Side-chain replacements in a nanobody against synaptotagmin-16

The target was the C2 domain of human synaptotagmin-16: KCGDLDVIFEYRAASQKLTVTIVRAQGLPDKDRSGVNSWQVHVVLLPGKKHRGRTNIQRGPNPVFREKVTFAKLEPRDVAACAVRFRLYAARKMTRERMMGEKLFYLSHLHPEGEMKVTL

The starting binder was this nanobody, numbered sequentially along its chain: EVQLVESGGGLVQPGGSLTLSCAASGFRIRRVIMAWYRQAPGKKRELVAGINDEGHTKYMDSVKGRFTISRDNAKNSVYLQMNSLRAEDTAVYYCATLISPDGSDDYGGSYVSLWGQGTLVTVSS

Computed backbone of the complex, before any changes:
């Protein structure tokens, strides 16, 4: 466990779109141990390889993203067969970004509204 | 409601046969990997057989040649034909959907997204 993401899921059957809002992250590793204070979230809709999105890089111990990732052409009868994979990355100047945590959220467990917490 | 419902379990003599069925509701199975797992008393749940969205199958070594997994996307169902049953096949059998994060057929690296309730198979003389 490296922290929590606050996210909002919204599925609109009429437009066949799933929107995932990445609101903020909290409880991230101490920067003295990580050496990083810059963060980015990658979001992938599974199964498949083409539905990807990522946030801008945000700084601080509790970065606020407030960014939306939209996945189109998602038929209502396929929604419960999908999952959204969240990965938190620490942005690093001299090396590749470092993945700090990962979580799969299954859309079969999706409930209507509200901000929810995804623990990484 | 989204669910997987297994049926077809029961008591059978060694050497006998059973067919397990798994009906999915609330979603279409056509694009996901489907699998059967089993759990014997005191043991961990283990993969028995899997079938991907293209029909390619995989089996645990001890059931190869005896068990056959199949899918019928039109009926939204998956089946496990079990032949030449042995006492060691006694277990609760679970239907599952799997998601491969990279699109591979690596069932050990895939995540189970939904479990059925299970159906008991007892092989006893």
């Amino acid at each position: 466990k490296c922290g929590d993401l606050d996210v909002i899921f919204e599925y609109r059957a009429a437009s066949q779109k799933l929107t995932v809002t990445i609101v903020r992250a909290q409880g991230l590793p101490d920067k003295d141990r990580s050496g990083v204070n810059s963060w980015q979230v990658h979001v992938v809709l599974l199964p498949g390889k083409k539905h990807r999105g990522r946030t801008n890089i945000q700084r601080g111990p509790n970065p606020v993203f407030r960014e939306k990732v939209t996945f189109a052409k998602l038929e209502p009868r396929d929604v419960a067969a999908c999952a959204v994979r969240f990965r938190l990355y620490a942005a690093r100047k001299m090396t590749r970004e470092r993945m700090m945590g990962e979580k799969l959220f299954y859309l079969s467990h999706l409930h209507p509204e509200g901000e929810m917490k995804v623990t990484l | 409601e989204v669910q997987l419902v297994e049926s077809g379990g029961g008591l059978v003599q060694p050497g006998g046969s059973l067919t397990l069925s798994c009906a999915a509701s609330g979603f279409r199975i056509r694009r996901v990997i489907m699998a059967w797992y089993r759990q014997a008393p005191g043991k961990k749940r283990e993969l028995v057989a899997g079938i991907n969205d293209e029909g390619h199958t995989k089996y645990m070594d001890s059931v190869k040649g005896r068990f056959t997994i199949s899918r019928d996307n039109a009926k939204n169902s998956v089946y496990l034909q079990m032949n030449s049953l042995r006492a060691e096949d006694t277990a609760v059998y679970y239907c599952a959907t799997l998601i491969s994060p990279d699109g591979s057929d690596d069932y050990g690296g895939s995540y189970v997204s939904l479990w059925g309730q299970g159906t008991l198979v007892t092989v006893s003389s």

All structures and binding changes were computed predictions, and none was checked by measurement.

1. The first mutant made S100A+G103N+Y111F in the starting design, our initial template. Binder S100 and G103 grazed target L46 and K49, respectively, while Y111 hydrogen-bonded to target E102 and rested on L104. In the prediction, these CDR3 replacements seemed to hurt. No reliable pose emerged to explain why, and the template stayed.

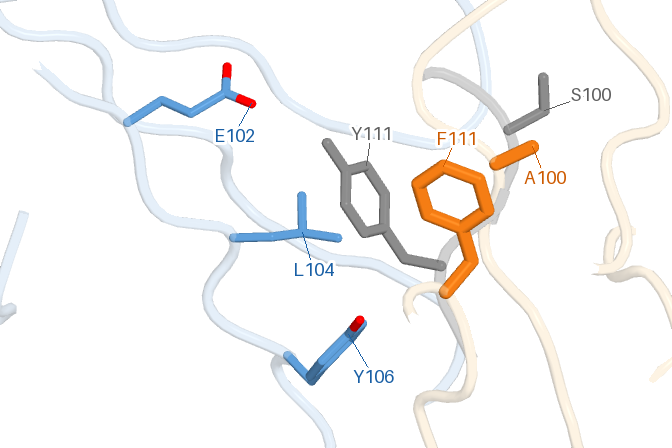
Y111F and S100A, with old side chains in gray, new ones in orange, and target E102, L104 and Y106 in blue. Here and below, any dashes link polar atoms that lie close in one sampled model; a bond that most other predictions lack is treated as absent in the text.

2. Y111F alone removed the hydroxyl that had bonded to target E102. With it, predicted affinity rose sharply, and this mutant became the template. Binder F111 and I99 gained backbone hydrogen bonds to target Y106, S113 gained one to target S108, and P101 settled against target L104, although R31 lost its salt bridge to target D78. Releasing E102 may have let CDR3 sit better along the target strand. The earlier loss therefore pointed to S100A, G103N or both.

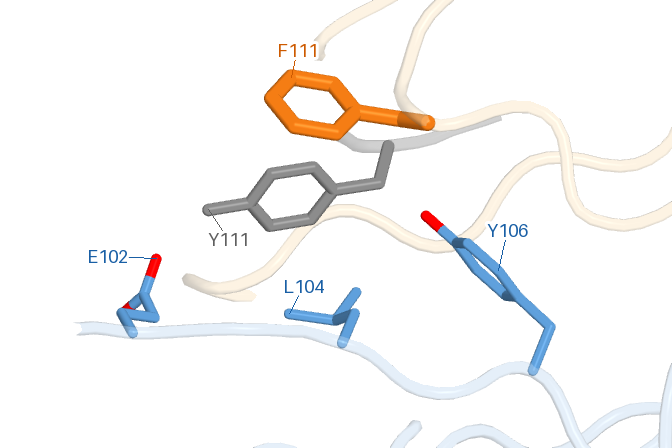
Y111F with target E102, L104 and Y106.

3. Next came R31V+F111W+S113M. Binder R31 had leaned on target P47, F111 and S113 had engaged target Y106, and S113 had hydrogen-bonded to target S108 and H109. Carrying these replacements, the modelled complex appeared much less stable than the template. It had no dependable pose; larger side chains may have crowded the strand, but none was tested alone.

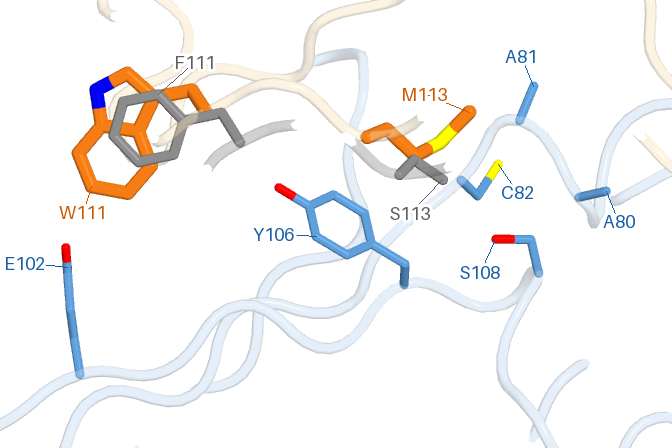
S113M and F111W with target A80, A81, C82, E102, Y106 and S108.

4. P101I replaced a CDR3 proline that lay against target L104 and made a backbone hydrogen bond to target R85. Once it was in place, the nanobody was predicted to bind far more loosely. Its placement was uncertain, but proline's ring may have been holding the loop in shape.

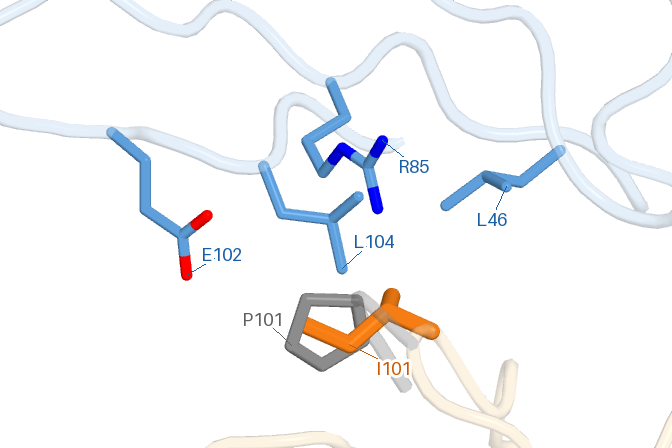
P101I with target L46, R85, E102 and L104.

5. G26R changed a CDR1 glycine that brushed target P76 and R77. Swapping it in gave a stronger predicted binder, which became the template. The arginine itself only skimmed target R77, so the contacts did not explain the gain.

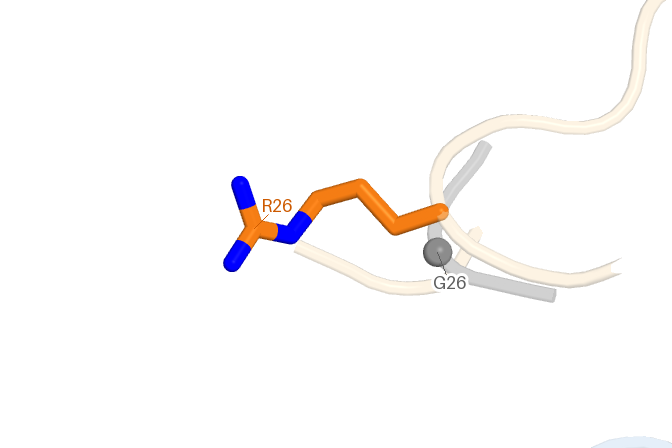
G26R, with no target residue near enough to draw.

6. I99V shortened a CDR3 side chain nestled among target L46, C82, A83 and Y106. The change seemed to hurt predicted binding. Valine lost C82 but kept the other contacts, including the backbone hydrogen bond to Y106. Isoleucine's extra carbon probably filled this hydrophobic patch better.

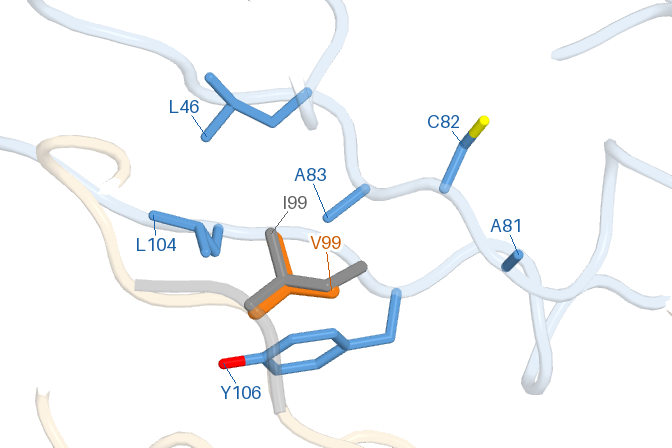
I99V with target L46, A81, C82, A83, L104 and Y106.

7. R28T+V32I+H56R spanned CDR1 and CDR2. Binder R28 had formed salt bridges with target E75 and D78, V32 had touched target A81, and H56 had no lasting contact. With these replacements, computed affinity fell steeply. No trustworthy pose remained; losing the salt bridges was a plausible cause, though the three effects could not be separated.

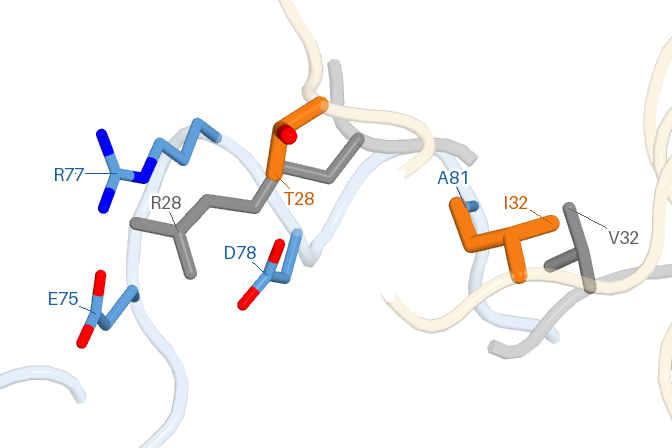
R28T and V32I with target E75, R77, D78 and A81.

8. P101L returned to the proline that contacted target R85 and L104. Carrying leucine, the modelled complex appeared far less stable than the template. Leucine still met L104, but the bond to R85 disappeared, as did hydrogen bonds from binder I99 to target Y106 and binder S113 to target S108. Together with P101I, this suggested that hydrophobic bulk could not substitute for proline's backbone constraint.

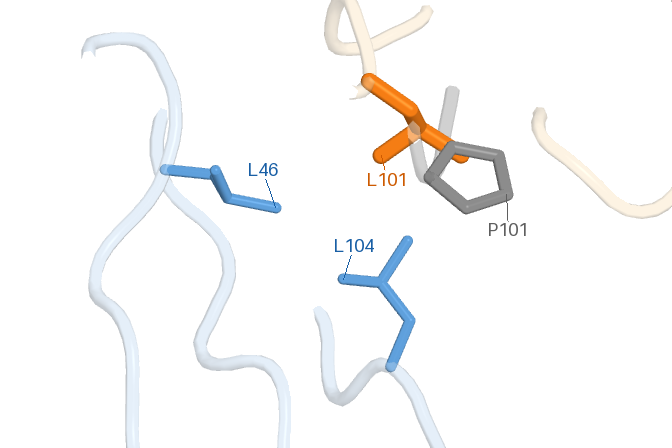
P101L with target L46 and L104, the old binder laid onto the new pose.

9. F111Y restored the hydroxyl on a residue whose backbone bonded to target Y106. Once tyrosine was back, the nanobody was expected to bind much more loosely. Y111 lay on target L104 instead, displacing no residue that could be identified with certainty, while binder P101 lost its L104 contact and I99 and S113 lost hydrogen bonds to target Y106 and S108. In this setting, tyrosine apparently favored a poorer loop arrangement.

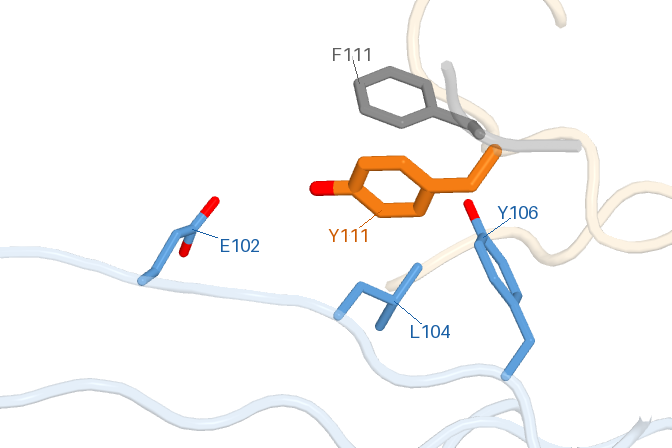
F111Y with target E102, L104 and Y106.

10. R28I+S100P+D102R altered the arginine paired with target E75 and D78, a serine grazing target L46 and L104, and an aspartate with a backbone hydrogen bond to target K49. Swapping them in left a far weaker predicted binder. I28 kept its hold on target R77 but had no salt bridges, P100 brushed target L46, and R102 approached the like charge of target R87. Binder R31 gained contacts with target P47, and I99 with target A81, but I99 and S113 each lost a hydrogen bond. Poorer charge matching and a distorted loop could both have contributed.

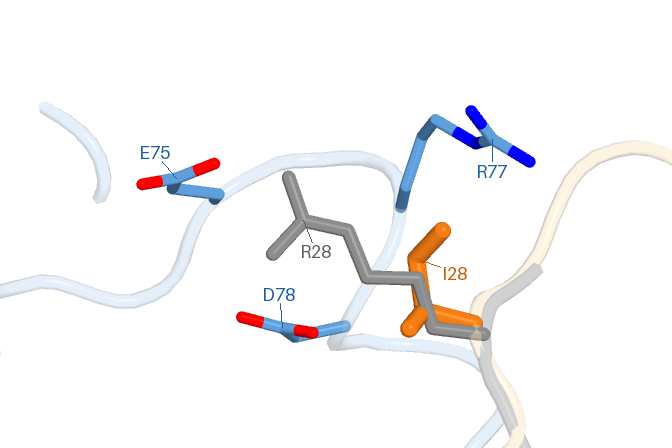
R28I with target E75, R77 and D78.

11. R28P changed only that arginine, which, besides its salt bridges, lay against target R77 and paired with its backbone. The change seemed to hurt badly in the prediction. No pose was convincing, but proline lacks both a positive charge and a backbone NH, so it probably suited this target loop poorly.

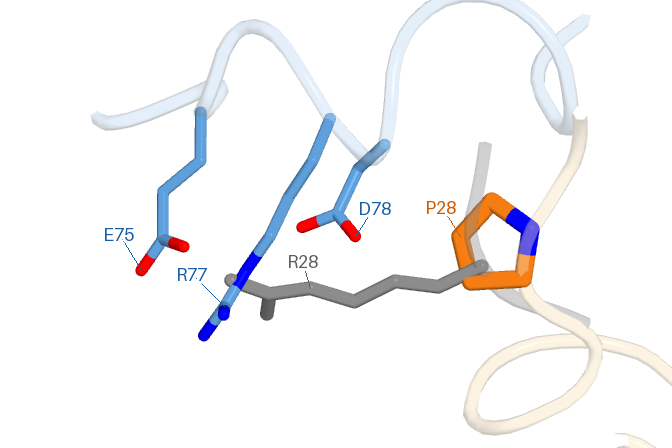
R28P with target E75, R77 and D78.

12. G108S+S110E+F111Y fell within CDR3. G108 had no steady partner, S110 skimmed target Y106, and F111 made a backbone hydrogen bond to it. With this trio, predicted affinity rose, and the mutant became the template. Binder S108 remained free, E110 still only skimmed Y106, Y111 kept the backbone bond, and binder L114 gained packing against target S108. The neighboring replacements may have shaped the loop to accommodate tyrosine, though no single one could be credited.

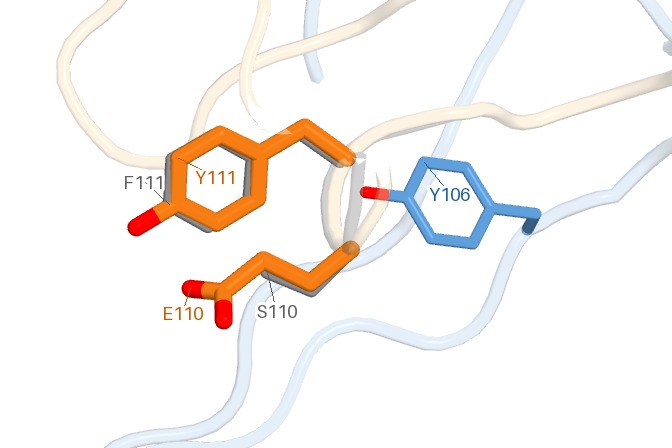
F111Y and S110E with target Y106.

13. S113T added a methyl group to a serine that rested on target Y106 and hydrogen-bonded to target S108 and H109. Carrying it, the computed complex appeared much less stable than the template. Threonine kept only the packing. Binder I99 and Y111 also lost their backbone bonds to Y106, and framework V2 left target A80. There was probably too little room for a branched side chain.

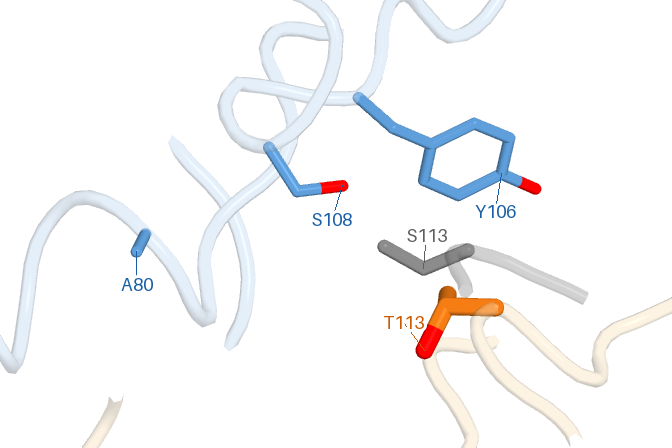
S113T with target A80, Y106 and S108.

14. E110F replaced a glutamate in only glancing contact with target Y106. Once phenylalanine was in, the nanobody was predicted to bind far more loosely. With no reliable pose, contacts offered no explanation, though a large nonpolar ring might have disturbed the loop.

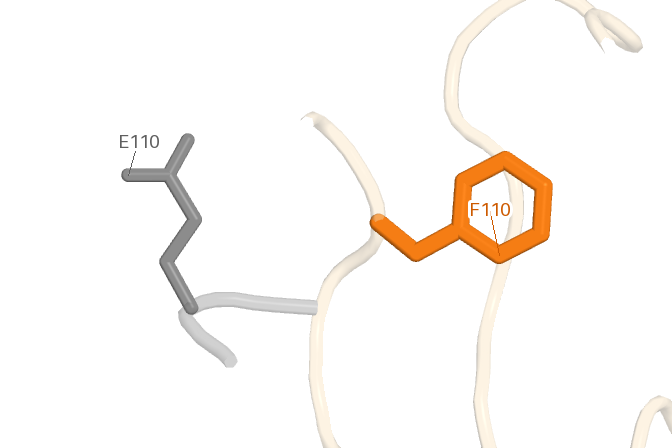
E110F laid onto the earlier design's pose, with no target residue near enough to draw.

15. E110D shortened the same glutamate beside target Y106. Swapping it in left predicted binding about level with the template, which was kept. Aspartate made the same faint contact, suggesting that polarity or charge mattered more than reach.

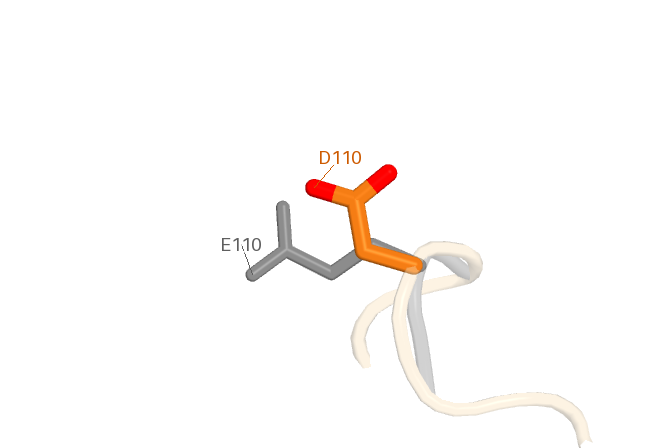
E110D, with no target residue near enough to draw.

16. R31M+I99L+S113L changed the arginine on target P47, the isoleucine in the hydrophobic patch, and the serine bonded to target S108 and H109. The combination seemed to hurt predicted binding severely. The pose shifted: M31 met target D78, L99 retained only target L46, and L113 lay on target A81 and Y106. New salt bridges joined binder R30 to target E75 and binder D102 to target R52, but V2 and V32 lost their packing and R28 its backbone bond to target R77. The leucines may have fitted poorly, though neither was tested alone.

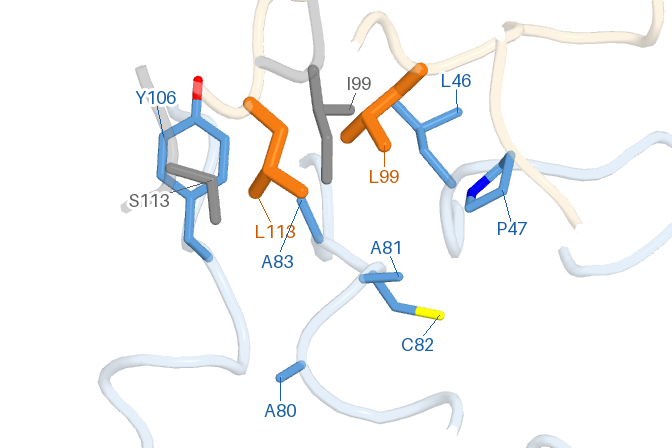
I99L and S113L with target L46, P47, A80, A81, C82, A83 and Y106.

The best design was mutant 12, predicted to bind far better than the start. It carried G26R+G108S+S110E, with position 111 back at tyrosine: EVQLVESGGGLVQPGGSLTLSCAASRFRIRRVIMAWYRQAPGKKRELVAGINDEGHTKYMDSVKGRFTISRDNAKNSVYLQMNSLRAEDTAVYYCATLISPDGSDDYSGEYVSLWGQGTLVTVSS

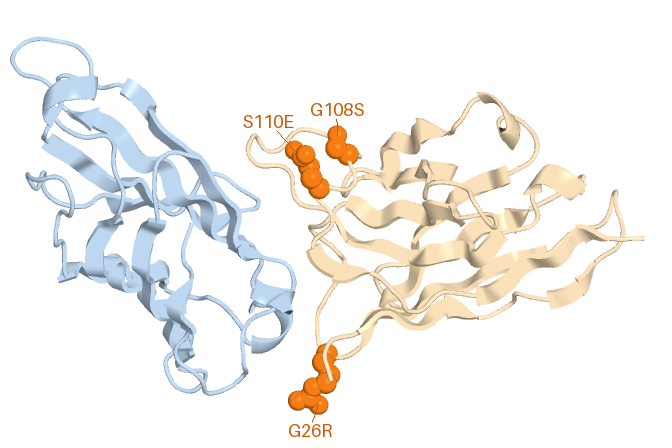
The final complex, with the target pale blue, the binder pale orange, and side chains that differ from the start as orange spheres.

The predictions favored a binder whose CDR3 lay closely along target L104 to H109. That meant isoleucine at binder position 99 to fill the hydrophobic patch, proline at 101 against target L104, and a small, hydrogen-bonding serine at 113. Position 111 did best when its backbone bonded to target Y106, as it did with phenylalanine, or with tyrosine accompanied by G108S+S110E. Either acidic residue suited position 110.

In CDR1, the predictions favored arginine at 28 to pair with target E75 and D78, and arginine at 26 for reasons that stayed unclear. Nonpolar binder V2, F27 and V32 covered target A80 and A81. The predictions argued against removing R28 or P101, shortening I99, enlarging S113, or placing a bulky aromatic at 110.